Antibody Fv variants against a RelE/ParE family toxin

The target is a type II toxin-antitoxin system toxin of the RelE/ParE family, from Rhizobium sp. YS-1r; the sequence may be one domain of it.

Target sequence: MATLFHTTDDDFDRIYTFLYKRSGAEIADRFTRLIREDAEAVGQAPFARRDGFNFHRGRNGYFLFFEFFEGEANIYAIFHERERYADVVADRAEEFWQEFE

Starting antibody Fv, heavy-chain and light-chain variable domains: VH: QVQLKQSGPGLVQPGGSLSITCTVSGFSLTSYGVHWVRQSPGKGLEWLGVIGAKDKTHYNTPFTSRLSINKDNSKSQVFFKMNSLQSNDTAIYYCARRAYINYRPFAYWGQGTLVTVSA VL: DIQMTQSPVILSVSPGERVSFSCRASQSITIYVHWYQQRTNGSPRLLIKYANELNSGIPSRFSGSGSGTDFTLSINSVESEDIADYYCQQSFKRPLTFGAGTKLELK

Predicted complex (target, then binder):
Amino acid sequence: MATLFHTTDDDFDRIYTFLYKRSGAEIADRFTRLIREDAEAVGQAPFARRDGFNFHRGRNGYFLFFEFFEGEANIYAIFHERERYADVVADRAEEFWQEFE
Amino acid sequence: QVQLKQSGPGLVQPGGSLSITCTVSGFSLTSYGVHWVRQSPGKGLEWLGVIGAKDKTHYNTPFTSRLSINKDNSKSQVFFKMNSLQSNDTAIYYCARRAYINYRPFAYWGQGTLVTVSA
Amino acid sequence: DIQMTQSPVILSVSPGERVSFSCRASQSITIYVHWYQQRTNGSPRLLIKYANELNSGIPSRFSGSGSGTDFTLSINSVESEDIADYYCQQSFKRPLTFGAGTKLELK
């Protein structure tokens, strides 16, 4: 079972707010719940890897970026595929490694 | 250009202590940890431990009682110290760094320090 | 601890032949295996990252494959400069562990 690293708290807030403003509370609640469900499968092979970053392709276009620590998957960033996430993901990955290395 | 340079070979008497300095260049010790690996005829390549960018240390379990890794970020130096050496601690000792932030294998290695425990 | 088992101990081949090195992990490490070359009197040289990613500057005759517990390093046409020891290493869980190595020699 994958662990949500604390940096994902900001991601859930951002995603909920966007969905709430666009589509209301019911959709925001449902989509963020689906993201948490998708998180349970993170780290199972096969998973996507691009430019050294592992990610799980969740439902509704959400990517869950993760890394293994002590054999356990840790999700450190969650972004919709249409967001500009590359620099933030790189910064989050650096923060994750510096905390555990 | 990333480089790790180690202090020269050592001859240690049984029960003695080993000290190796790894001097790094081309990167900051506040950005990358430095790992230590030894290579011996009996056990091959053996990971010993790491000092991380934020000064955390992790040691392989058999060495926790006699291994100490420290660093001076401003001097770009990592200090490896091991106590209570015996003949089976005869090995080449390496310092090493990960390839890149998100890459775990060791792309950069020191030249190695041969340590002989006389007996 | 995760044990990495390499086989065979020695590979003897003629120049130009294809050769494969085997590495087996005692538990699944997904793709967190890396391969190193070590020539006589040299430090380890990183060849392959994450099972199949060629490290920068490594000739394309080297390749890697596998996932889970069984991994392979291959050289599709051995050259004399490839005479060395070859090691696999896992980075899935601490302590980081290496295989015992496979020696490549020419006939």

Where does the antibody sit, and how should the answers be read?

The site combines the target's C-terminal helix and tail (E94, W97, Q98, E99, F100, E101) with nearby strands and loops (F47, R49, N54, E67, F68, E70, G71). It is rich in acidic and aromatic side chains. In the starting design, heavy-chain R98 forms a salt bridge with E101, and heavy-chain R104 forms one with E67. Light-chain Y32 hydrogen-bonds to N54 and E67 and lies against F68, while light-chain E53 pairs with R49 and light-chain R94 with E70.

All structures here are modelled, and every outcome is a computed judgement of interface quality with no experiment behind it. Residues are numbered sequentially along each antibody chain. The parent is the best design so far, beginning with the starting design, and each variant is compared with it.

1. What happens when heavy-chain Y32->F, in CDR-H1, is combined with light-chain K93->M, in CDR-L3?

Prediction: the variant is about as likely to bind as the parent, by the model, and the parent stays. Heavy-chain Y32 has no steady target contact, and F32 only grazes E101. Light-chain K93 rests against E70, and M93 does the same. Nearby, the backbone of light-chain R94 gains a hydrogen bond to E70, while F92 loses its backbone pairing with G71. Methionine is long enough to keep the contact without a charge, which may be why little changes.

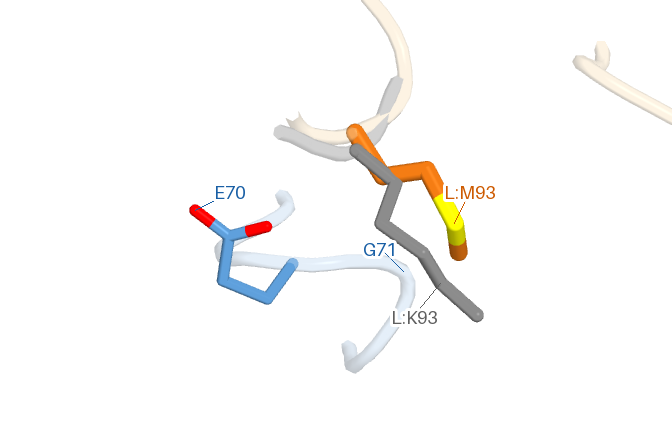
Light-chain K93->M near target residues E70 and G71, with the old side chain gray, the new one orange and the target's residues blue. These views use one predicted model apiece and draw its polar contacts as dashes; only those that persist from model to model count as bonds in the text.

2. Can CDR-L3 take light-chain F92->G and R94->K together?

Prediction: this variant is much less likely to bind, by the model, so the parent is kept. In the parent, light-chain F92 lies against F68 and G71 and shares a backbone hydrogen bond with G71, while R94 forms a salt bridge with E70. For the variant, the model settles on no reliable arrangement, so there are no new contacts to read. Lysine keeps the positive charge, whereas glycine has no side chain to set against F68; that loss is a plausible cause, though the edits are not separated.

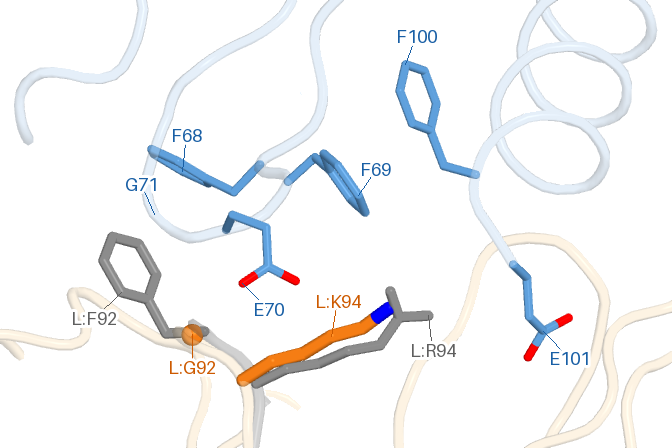
Light-chain R94->K and F92->G, laid onto the earlier design's pose, near target residues F68, F69, E70, G71, F100 and E101.

3. How does heavy-chain I101->P, in CDR-H3, fare alongside light-chain K93->M?

Prediction: predicted affinity is essentially unchanged, and the parent stays in place. Heavy-chain I101 rests against E94, a contact P101 does not keep. Heavy-chain Y103 also loses its hydrogen bond to the backbone of G52. Light-chain M93 again stays against E70 as K93 does. The lost I101 contact is with a charged residue, a modest match for a greasy side chain, so it may contribute little.

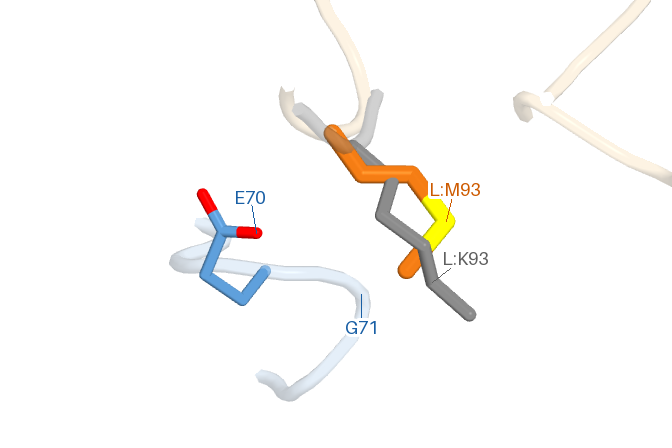
Light-chain K93->M near target residues E70 and G71.

4. What do heavy-chain N102->D and R104->K do, both in CDR-H3?

Prediction: the model ranks the variant level with the parent, which is not replaced. Heavy-chain N102 hydrogen-bonds to W97 and to the backbone of G52 and touches F53; D102 makes only slight contact with R49, G52 and E67. Heavy-chain R104 has a salt bridge with E67, a hydrogen bond to the backbone of F68 and contact with W97. K104 keeps the last two but not the salt bridge. Light-chain E53 gains contact with R49, and heavy-chain Y103 loses its bond to G52. Lysine's remaining contacts may cushion the change.

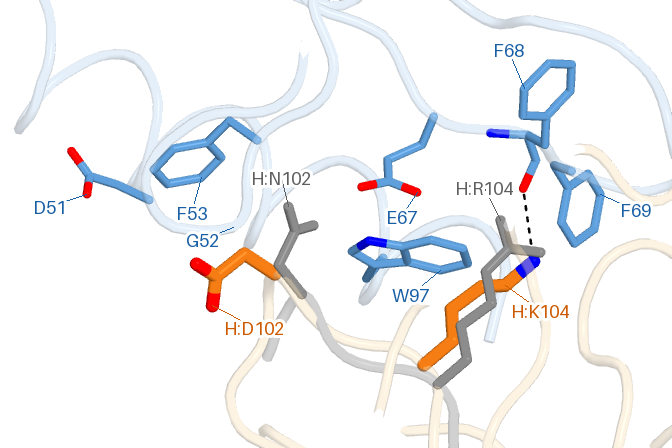
Heavy-chain N102->D and R104->K near target residues D51, G52, F53, E67, F68, F69 and W97.

5. Does it matter if heavy-chain A53->I, in CDR-H2, is paired with light-chain F92->I, in CDR-L3?

Prediction: hardly at all, since predicted binding is about equal and the parent carries on. Heavy-chain A53 lightly touches Q98 and E101, while I53 sits more firmly against Q98. The side chain of heavy-chain K56 loses its hydrogen bond to the backbone of E99. Light-chain I92 keeps everything F92 has: contact with F68 and G71, and the backbone pairing with G71. Isoleucine is also greasy, so it can plausibly stand in for phenylalanine beside F68.

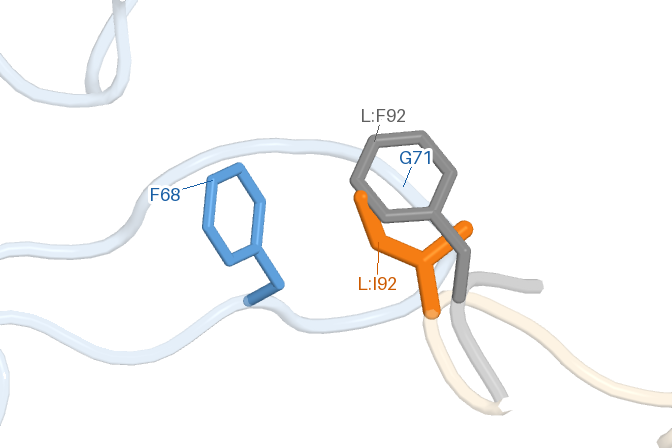
Light-chain F92->I near target residues F68 and G71.

6. What follows from heavy-chain K54->D, in CDR-H2, with light-chain Y32->F, in CDR-L1?

Prediction: predicted binding is far weaker, and the parent remains. Heavy-chain K54 rests against Q98 in the parent; light-chain Y32 hydrogen-bonds to N54 and E67 and lies against F68. The variant has no dependable modelled arrangement, so what replaces these contacts is unknown. Phenylalanine keeps the ring but lacks the hydroxyl needed for tyrosine's side-chain hydrogen bonds, and aspartate puts a negative charge near an acidic helix end. Either could hurt, and the pair cannot be untangled.

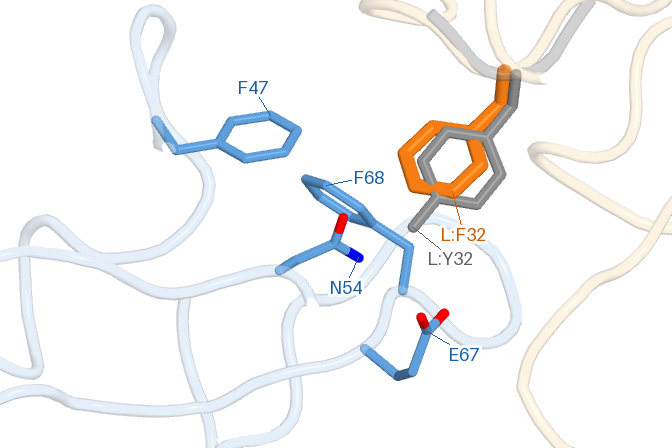
Light-chain Y32->F near target residues F47, N54, E67 and F68.

7. How does the model respond to heavy-chain R104->E, in CDR-H3, and light-chain T30->W, in CDR-L1?

Prediction: the variant is more likely to bind, by the model, and becomes the new parent. Heavy-chain R104 gives up its salt bridge with E67 and its contacts with F68 and W97, and E104 makes no steady contact. Light-chain T30 only brushes F47 and F68, whereas W30 spreads over Q44, A45, P46, F47 and F68. Light-chain Y32 gains a hydrogen bond to the backbone of F68, E53 gains contact with R49, and R94 with F69. Heavy-chain N102 loses F53. Tryptophan's size can explain the wider light-chain contact, but not which edit brings the improvement.

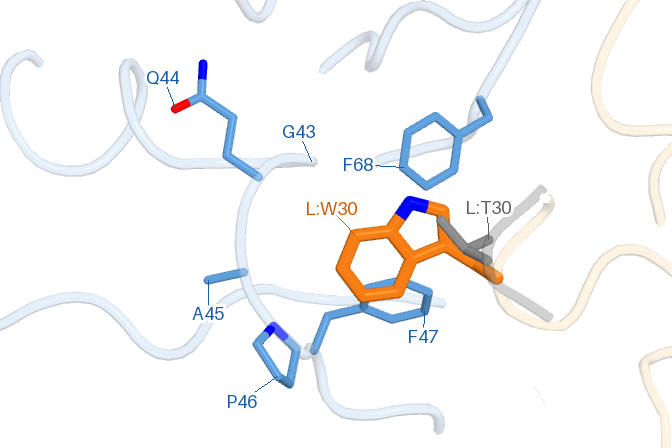
Light-chain T30->W near target residues G43, Q44, A45, P46, F47 and F68.

8. With both edits from variant 7 in place, what do heavy-chain G52->T, in CDR-H2, and light-chain R94->N, in CDR-L3, do?

Prediction: predicted affinity falls, and the parent is retained. Heavy-chain G52 lightly touches E101, and T52 presses against it more fully. Light-chain R94 has a salt bridge and a backbone hydrogen bond with E70 and also touches F69; N94 keeps contact and a side-chain hydrogen bond with E70 only. Heavy-chain N102 reaches E101, but heavy-chain R98 loses some contact there, as does light-chain E53 with R49. Neutral asparagine cannot replace arginine's charge pairing, a likely but unisolated part of the drop.

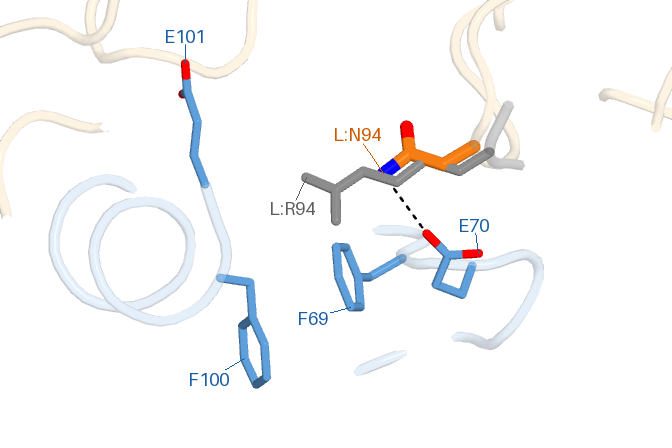
Light-chain R94->N near target residues F69, E70, F100 and E101.

9. Are heavy-chain G52->V and light-chain E53->I, both in second CDR loops, compatible with the site?

Prediction: the model makes binding much less likely, and the parent is unchanged. Heavy-chain G52 makes slight contact with E101, while light-chain E53 lies against R49 and forms a salt bridge with it. No trustworthy arrangement emerges for the variant. Isoleucine carries no charge to pair with R49, which may matter; valine's added bulk at position 52 is a second possible cause.

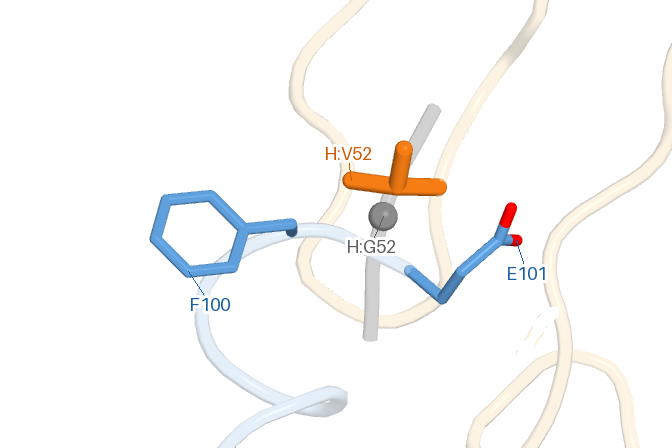
Heavy-chain G52->V near target residues F100 and E101.

10. What becomes of the interface with heavy-chain R98->H, in CDR-H3, and light-chain Y32->N, in CDR-L1?

Prediction: predicted binding is far weaker, so the parent stands. Heavy-chain R98 has a salt bridge and close contact with E101; H98 keeps only a hydrogen bond. Light-chain Y32 bonds to N54, E67 and the backbone of F68 and lies against F68, whereas N32 merely grazes F68. Light-chain W30 shifts from P46 toward G43. Asparagine is smaller than tyrosine and has no ring, which likely accounts for the light-chain losses, though the blame cannot be divided.

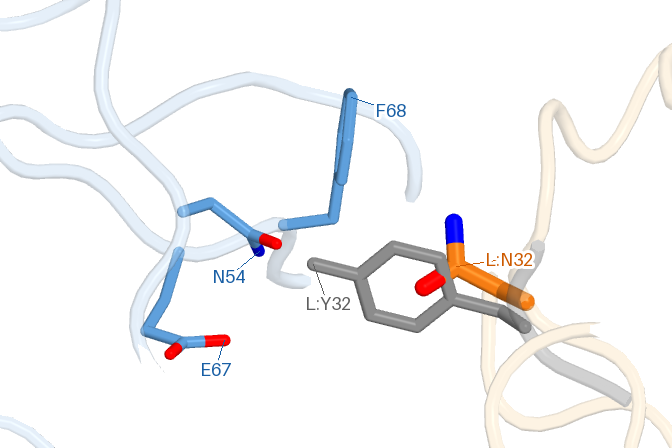
Light-chain Y32->N near target residues N54, E67 and F68.

11. How do heavy-chain R98->T, in CDR-H3, and light-chain W30->I, in CDR-L1, perform together?

Prediction: predicted affinity falls sharply, and the parent is not displaced. Heavy-chain T98 has no steady contact in place of R98's salt bridge with E101. Light-chain I30 still touches F47 and F68 but gives up Q44, A45 and P46. Heavy-chain H35 loses its hydrogen bond to E101, light-chain Y32 its bond to the backbone of F68, and light-chain E53 its contact with R49. Threonine has no charge to pair with E101, a probable contributor.

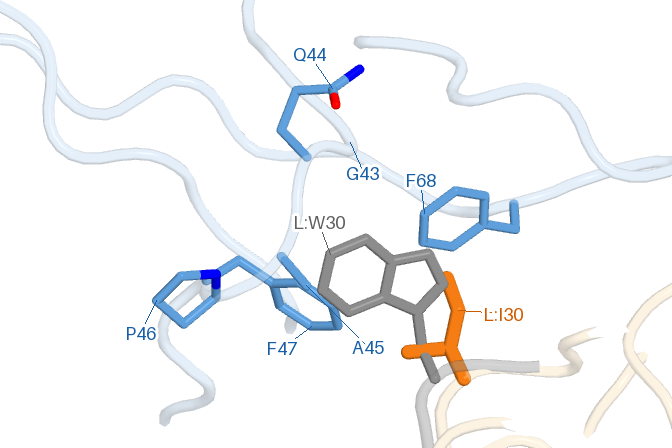
Light-chain W30->I near target residues G43, Q44, A45, P46, F47 and F68.

12. Where do heavy-chain S31->K, in CDR-H1, and Y103->I, in CDR-H3, lead?

Prediction: predicted binding is stronger, and this variant becomes the parent. Heavy-chain S31 and its replacement K31 both make only slight contact with E94 and Q98. Heavy-chain Y103 lies against W97, and I103 touches both W97 and E67. Isoleucine is greasy enough to suit W97, but these contact changes are small, and they neither fully explain the gain nor assign it to one edit.

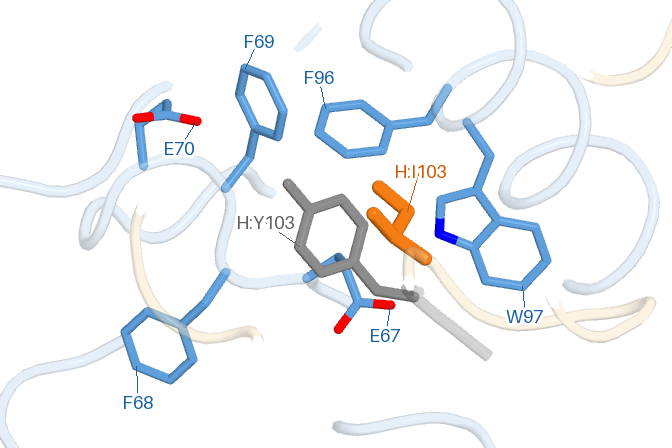
Heavy-chain Y103->I near target residues E67, F68, F69, E70, F96 and W97.

13. Can the new parent absorb heavy-chain G33->S, in CDR-H1, and N102->R, in CDR-H3?

Prediction: the variant is less likely to bind, by the model, and the parent holds. The backbone of heavy-chain G33 hydrogen-bonds to E101; S33 bonds to it through its side chain instead. Heavy-chain N102 bonds to the backbone of G52, while R102 lies across F53, A93 and W97. Heavy-chain H35 loses its bond to E101, and A53 and K54 lose contact with Q98. Arginine is much larger than asparagine and may disturb its surroundings, but the serine could also be responsible.

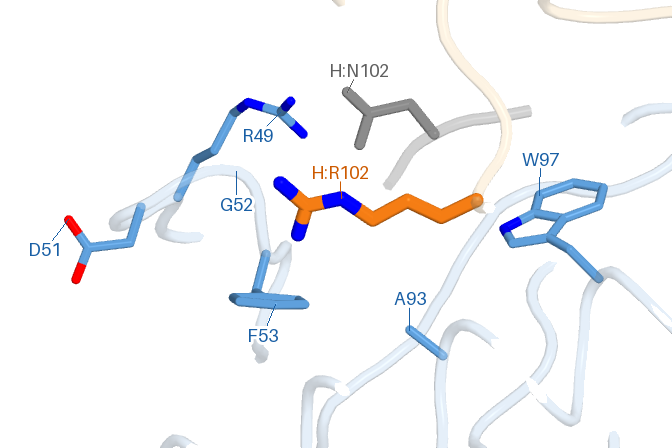
Heavy-chain N102->R near target residues R49, D51, G52, F53, A93 and W97.

14. What if both CDR-H2 lysines change, as heavy-chain K54->I and K56->L?

Prediction: the variant is much less likely to bind, by the model, and the parent is kept. Heavy-chain K54 touches Q98, while I54 moves to E99. Heavy-chain K56 has a salt bridge with E99, and L56 only skims F100. A backbone pairing appears between heavy-chain A53 and E101, but G33 loses its backbone bond to E101 and I101 its contact with F53. Removing two positive charges beside acidic E99 plausibly costs more than the greasy side chains return.

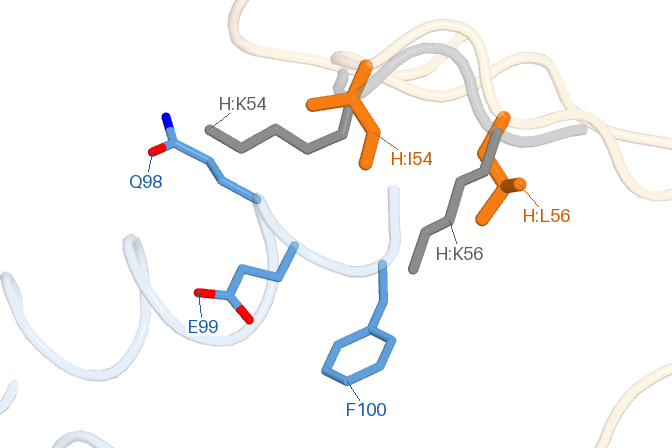
Heavy-chain K54->I and K56->L near target residues Q98, E99 and F100.

15. How do heavy-chain R98->G, in CDR-H3, and light-chain W30->Y, in CDR-L1, compare with the parent?

Prediction: predicted binding is far weaker, leaving the parent in place. Heavy-chain G98 has no steady contact where R98 pairs with E101. Light-chain Y30 touches G43, F47 and F68 and hydrogen-bonds to the backbone of G43, but loses Q44, A45 and P46. The backbones of heavy-chain A53 and K54 gain bonds to E101, and K54 touches it too. Against that, G33 and H35 lose their bonds to E101, and A53 loses Q98. Glycine offers no side chain to pair with E101, which probably hurts.

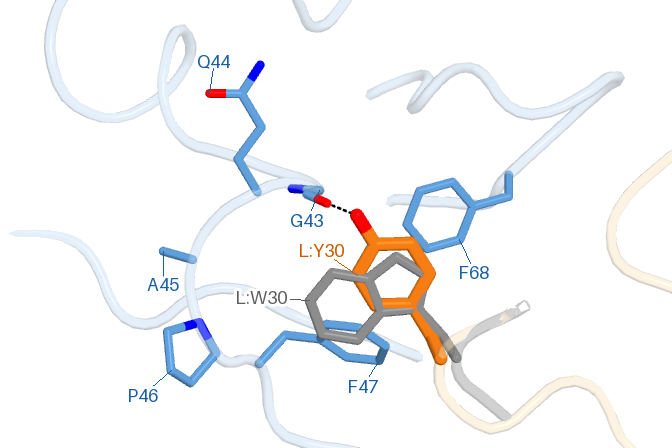
Light-chain W30->Y near target residues G43, Q44, A45, P46, F47 and F68.

16. Could bulk serve at this CDR-H3 position, with heavy-chain R98->W alongside light-chain W30->I?

Prediction: predicted affinity drops steeply, and the parent survives. Heavy-chain W98 only brushes E101 and has no salt bridge. Light-chain I30 keeps F47 and F68 but not Q44, A45 or P46. Heavy-chain Y100 gains contact with E94, W97 and Q98, yet H35 loses its bond to E101, K56 its salt bridge with E99, and I101 its contact with F53. Tryptophan is large but uncharged, so it cannot replace arginine's pairing with E101.

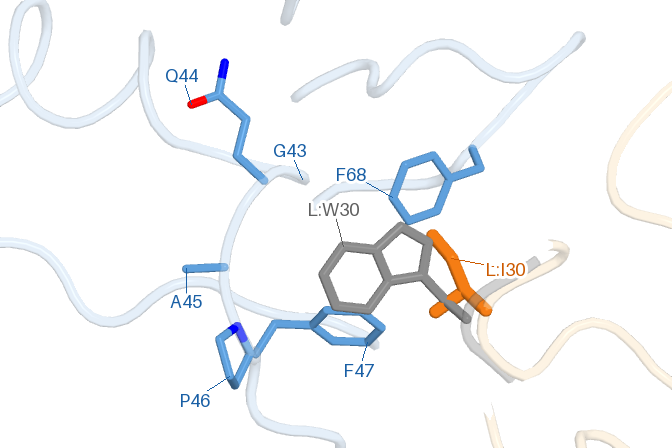
Light-chain W30->I near target residues G43, Q44, A45, P46, F47 and F68.

17. What is the effect of heavy-chain Y100->E, in CDR-H3, with light-chain W30->T, which restores the starting residue in CDR-L1?

Prediction: the variant is more likely to bind, by the model, and takes over as the parent. Heavy-chain Y100 lightly touches E94, and E100 lightly touches E94 and W97. Light-chain T30 keeps F47 and F68 while giving up W30's contacts with Q44, A45 and P46. The backbone of heavy-chain K31 gains a hydrogen bond to Q98, and V50 gains contact with E101. These gains are modest, and glutamate near acidic E94 is not an obvious charge match, so the contacts leave the improvement largely unexplained.

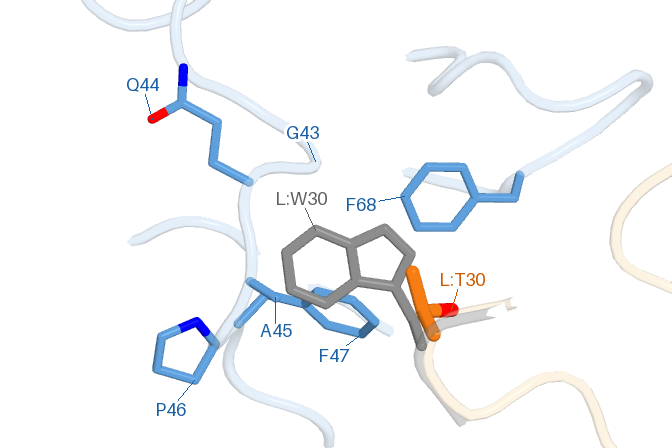
Light-chain W30->T near target residues G43, Q44, A45, P46, F47 and F68.

18. What happens when position 32 changes in both chains, as heavy-chain Y32->H and light-chain Y32->R?

Prediction: the variant is much less likely to bind, by the model, and the parent is unchanged. Heavy-chain Y32 only grazes E101. Light-chain Y32 bonds to N54, E67 and the backbone of F68 and lies against E67 and F68. The model finds no arrangement it can trust for the variant. Arginine has neither tyrosine's ring nor its hydroxyl, so the light-chain edit is the likelier problem, though this is not isolated.

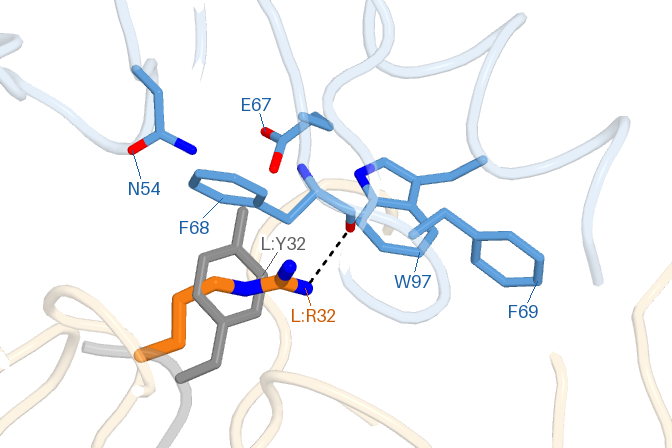
Light-chain Y32->R near target residues N54, E67, F68, F69 and W97.

Which design is the overall best?

It is variant 17, which the model makes far more likely to bind than the starting design. It differs from the start only in the heavy chain, at S31->K, Y100->E, Y103->I and R104->E, because light-chain position 30 is threonine again.

Final sequence, heavy-chain and light-chain variable domains: VH: QVQLKQSGPGLVQPGGSLSITCTVSGFSLTKYGVHWVRQSPGKGLEWLGVIGAKDKTHYNTPFTSRLSINKDNSKSQVFFKMNSLQSNDTAIYYCARRAEINIEPFAYWGQGTLVTVSA VL: DIQMTQSPVILSVSPGERVSFSCRASQSITIYVHWYQQRTNGSPRLLIKYANELNSGIPSRFSGSGSGTDFTLSINSVESEDIADYYCQQSFKRPLTFGAGTKLELK

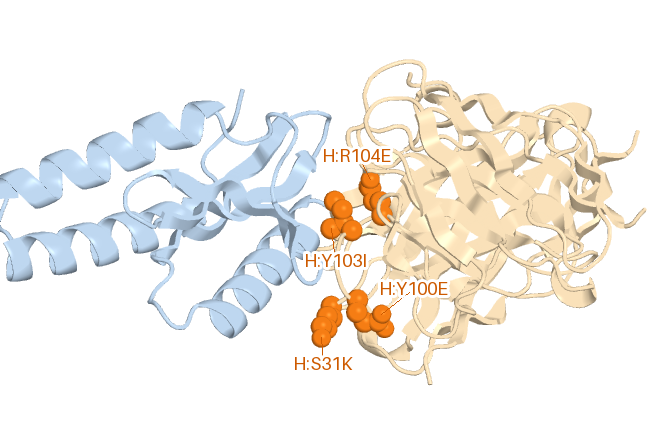
The whole final complex, with the target pale blue, the binder pale orange and the side chains that differ from the start shown as orange spheres.

What does this target want from a binder?

The predictions favor a positive charge facing the acidic end of the helix. Heavy-chain R98, which pairs with E94 and E101 in the final design, is the clearest case: histidine, threonine, glycine and tryptophan all come with a large drop, though always beside a light-chain edit. Heavy-chain K54 and K56, near Q98 and E99, also look worth keeping.

On the light chain, the predictions favor tyrosine at position 32, where a ring meets F68 and a hydroxyl can bond with N54 and E67. Phenylalanine, asparagine and arginine all accompany large drops, again with partner edits. Position 92 wants a greasy side chain against F68: isoleucine holds level, while glycine appears in a much weaker variant. An acid at E53 suits R49, and an arginine at R94 suits E70, but neither is tested alone. K93 tolerates methionine.

Other heavy-chain positions are freer. Position 104 does not need its starting arginine, since lysine holds level and glutamate sits in an improved variant. Isoleucine at 103 suits W97. At 102, aspartate is tolerated, while arginine appears in a weaker variant. Threonine or valine at G52 also coincides with losses.

The predictions therefore advise against stripping positive charge near E99 and E101, replacing light-chain Y32, or emptying position 92. They also caution against judging by contact area alone: light-chain W30 touches more of the target than T30, yet the best design carries threonine.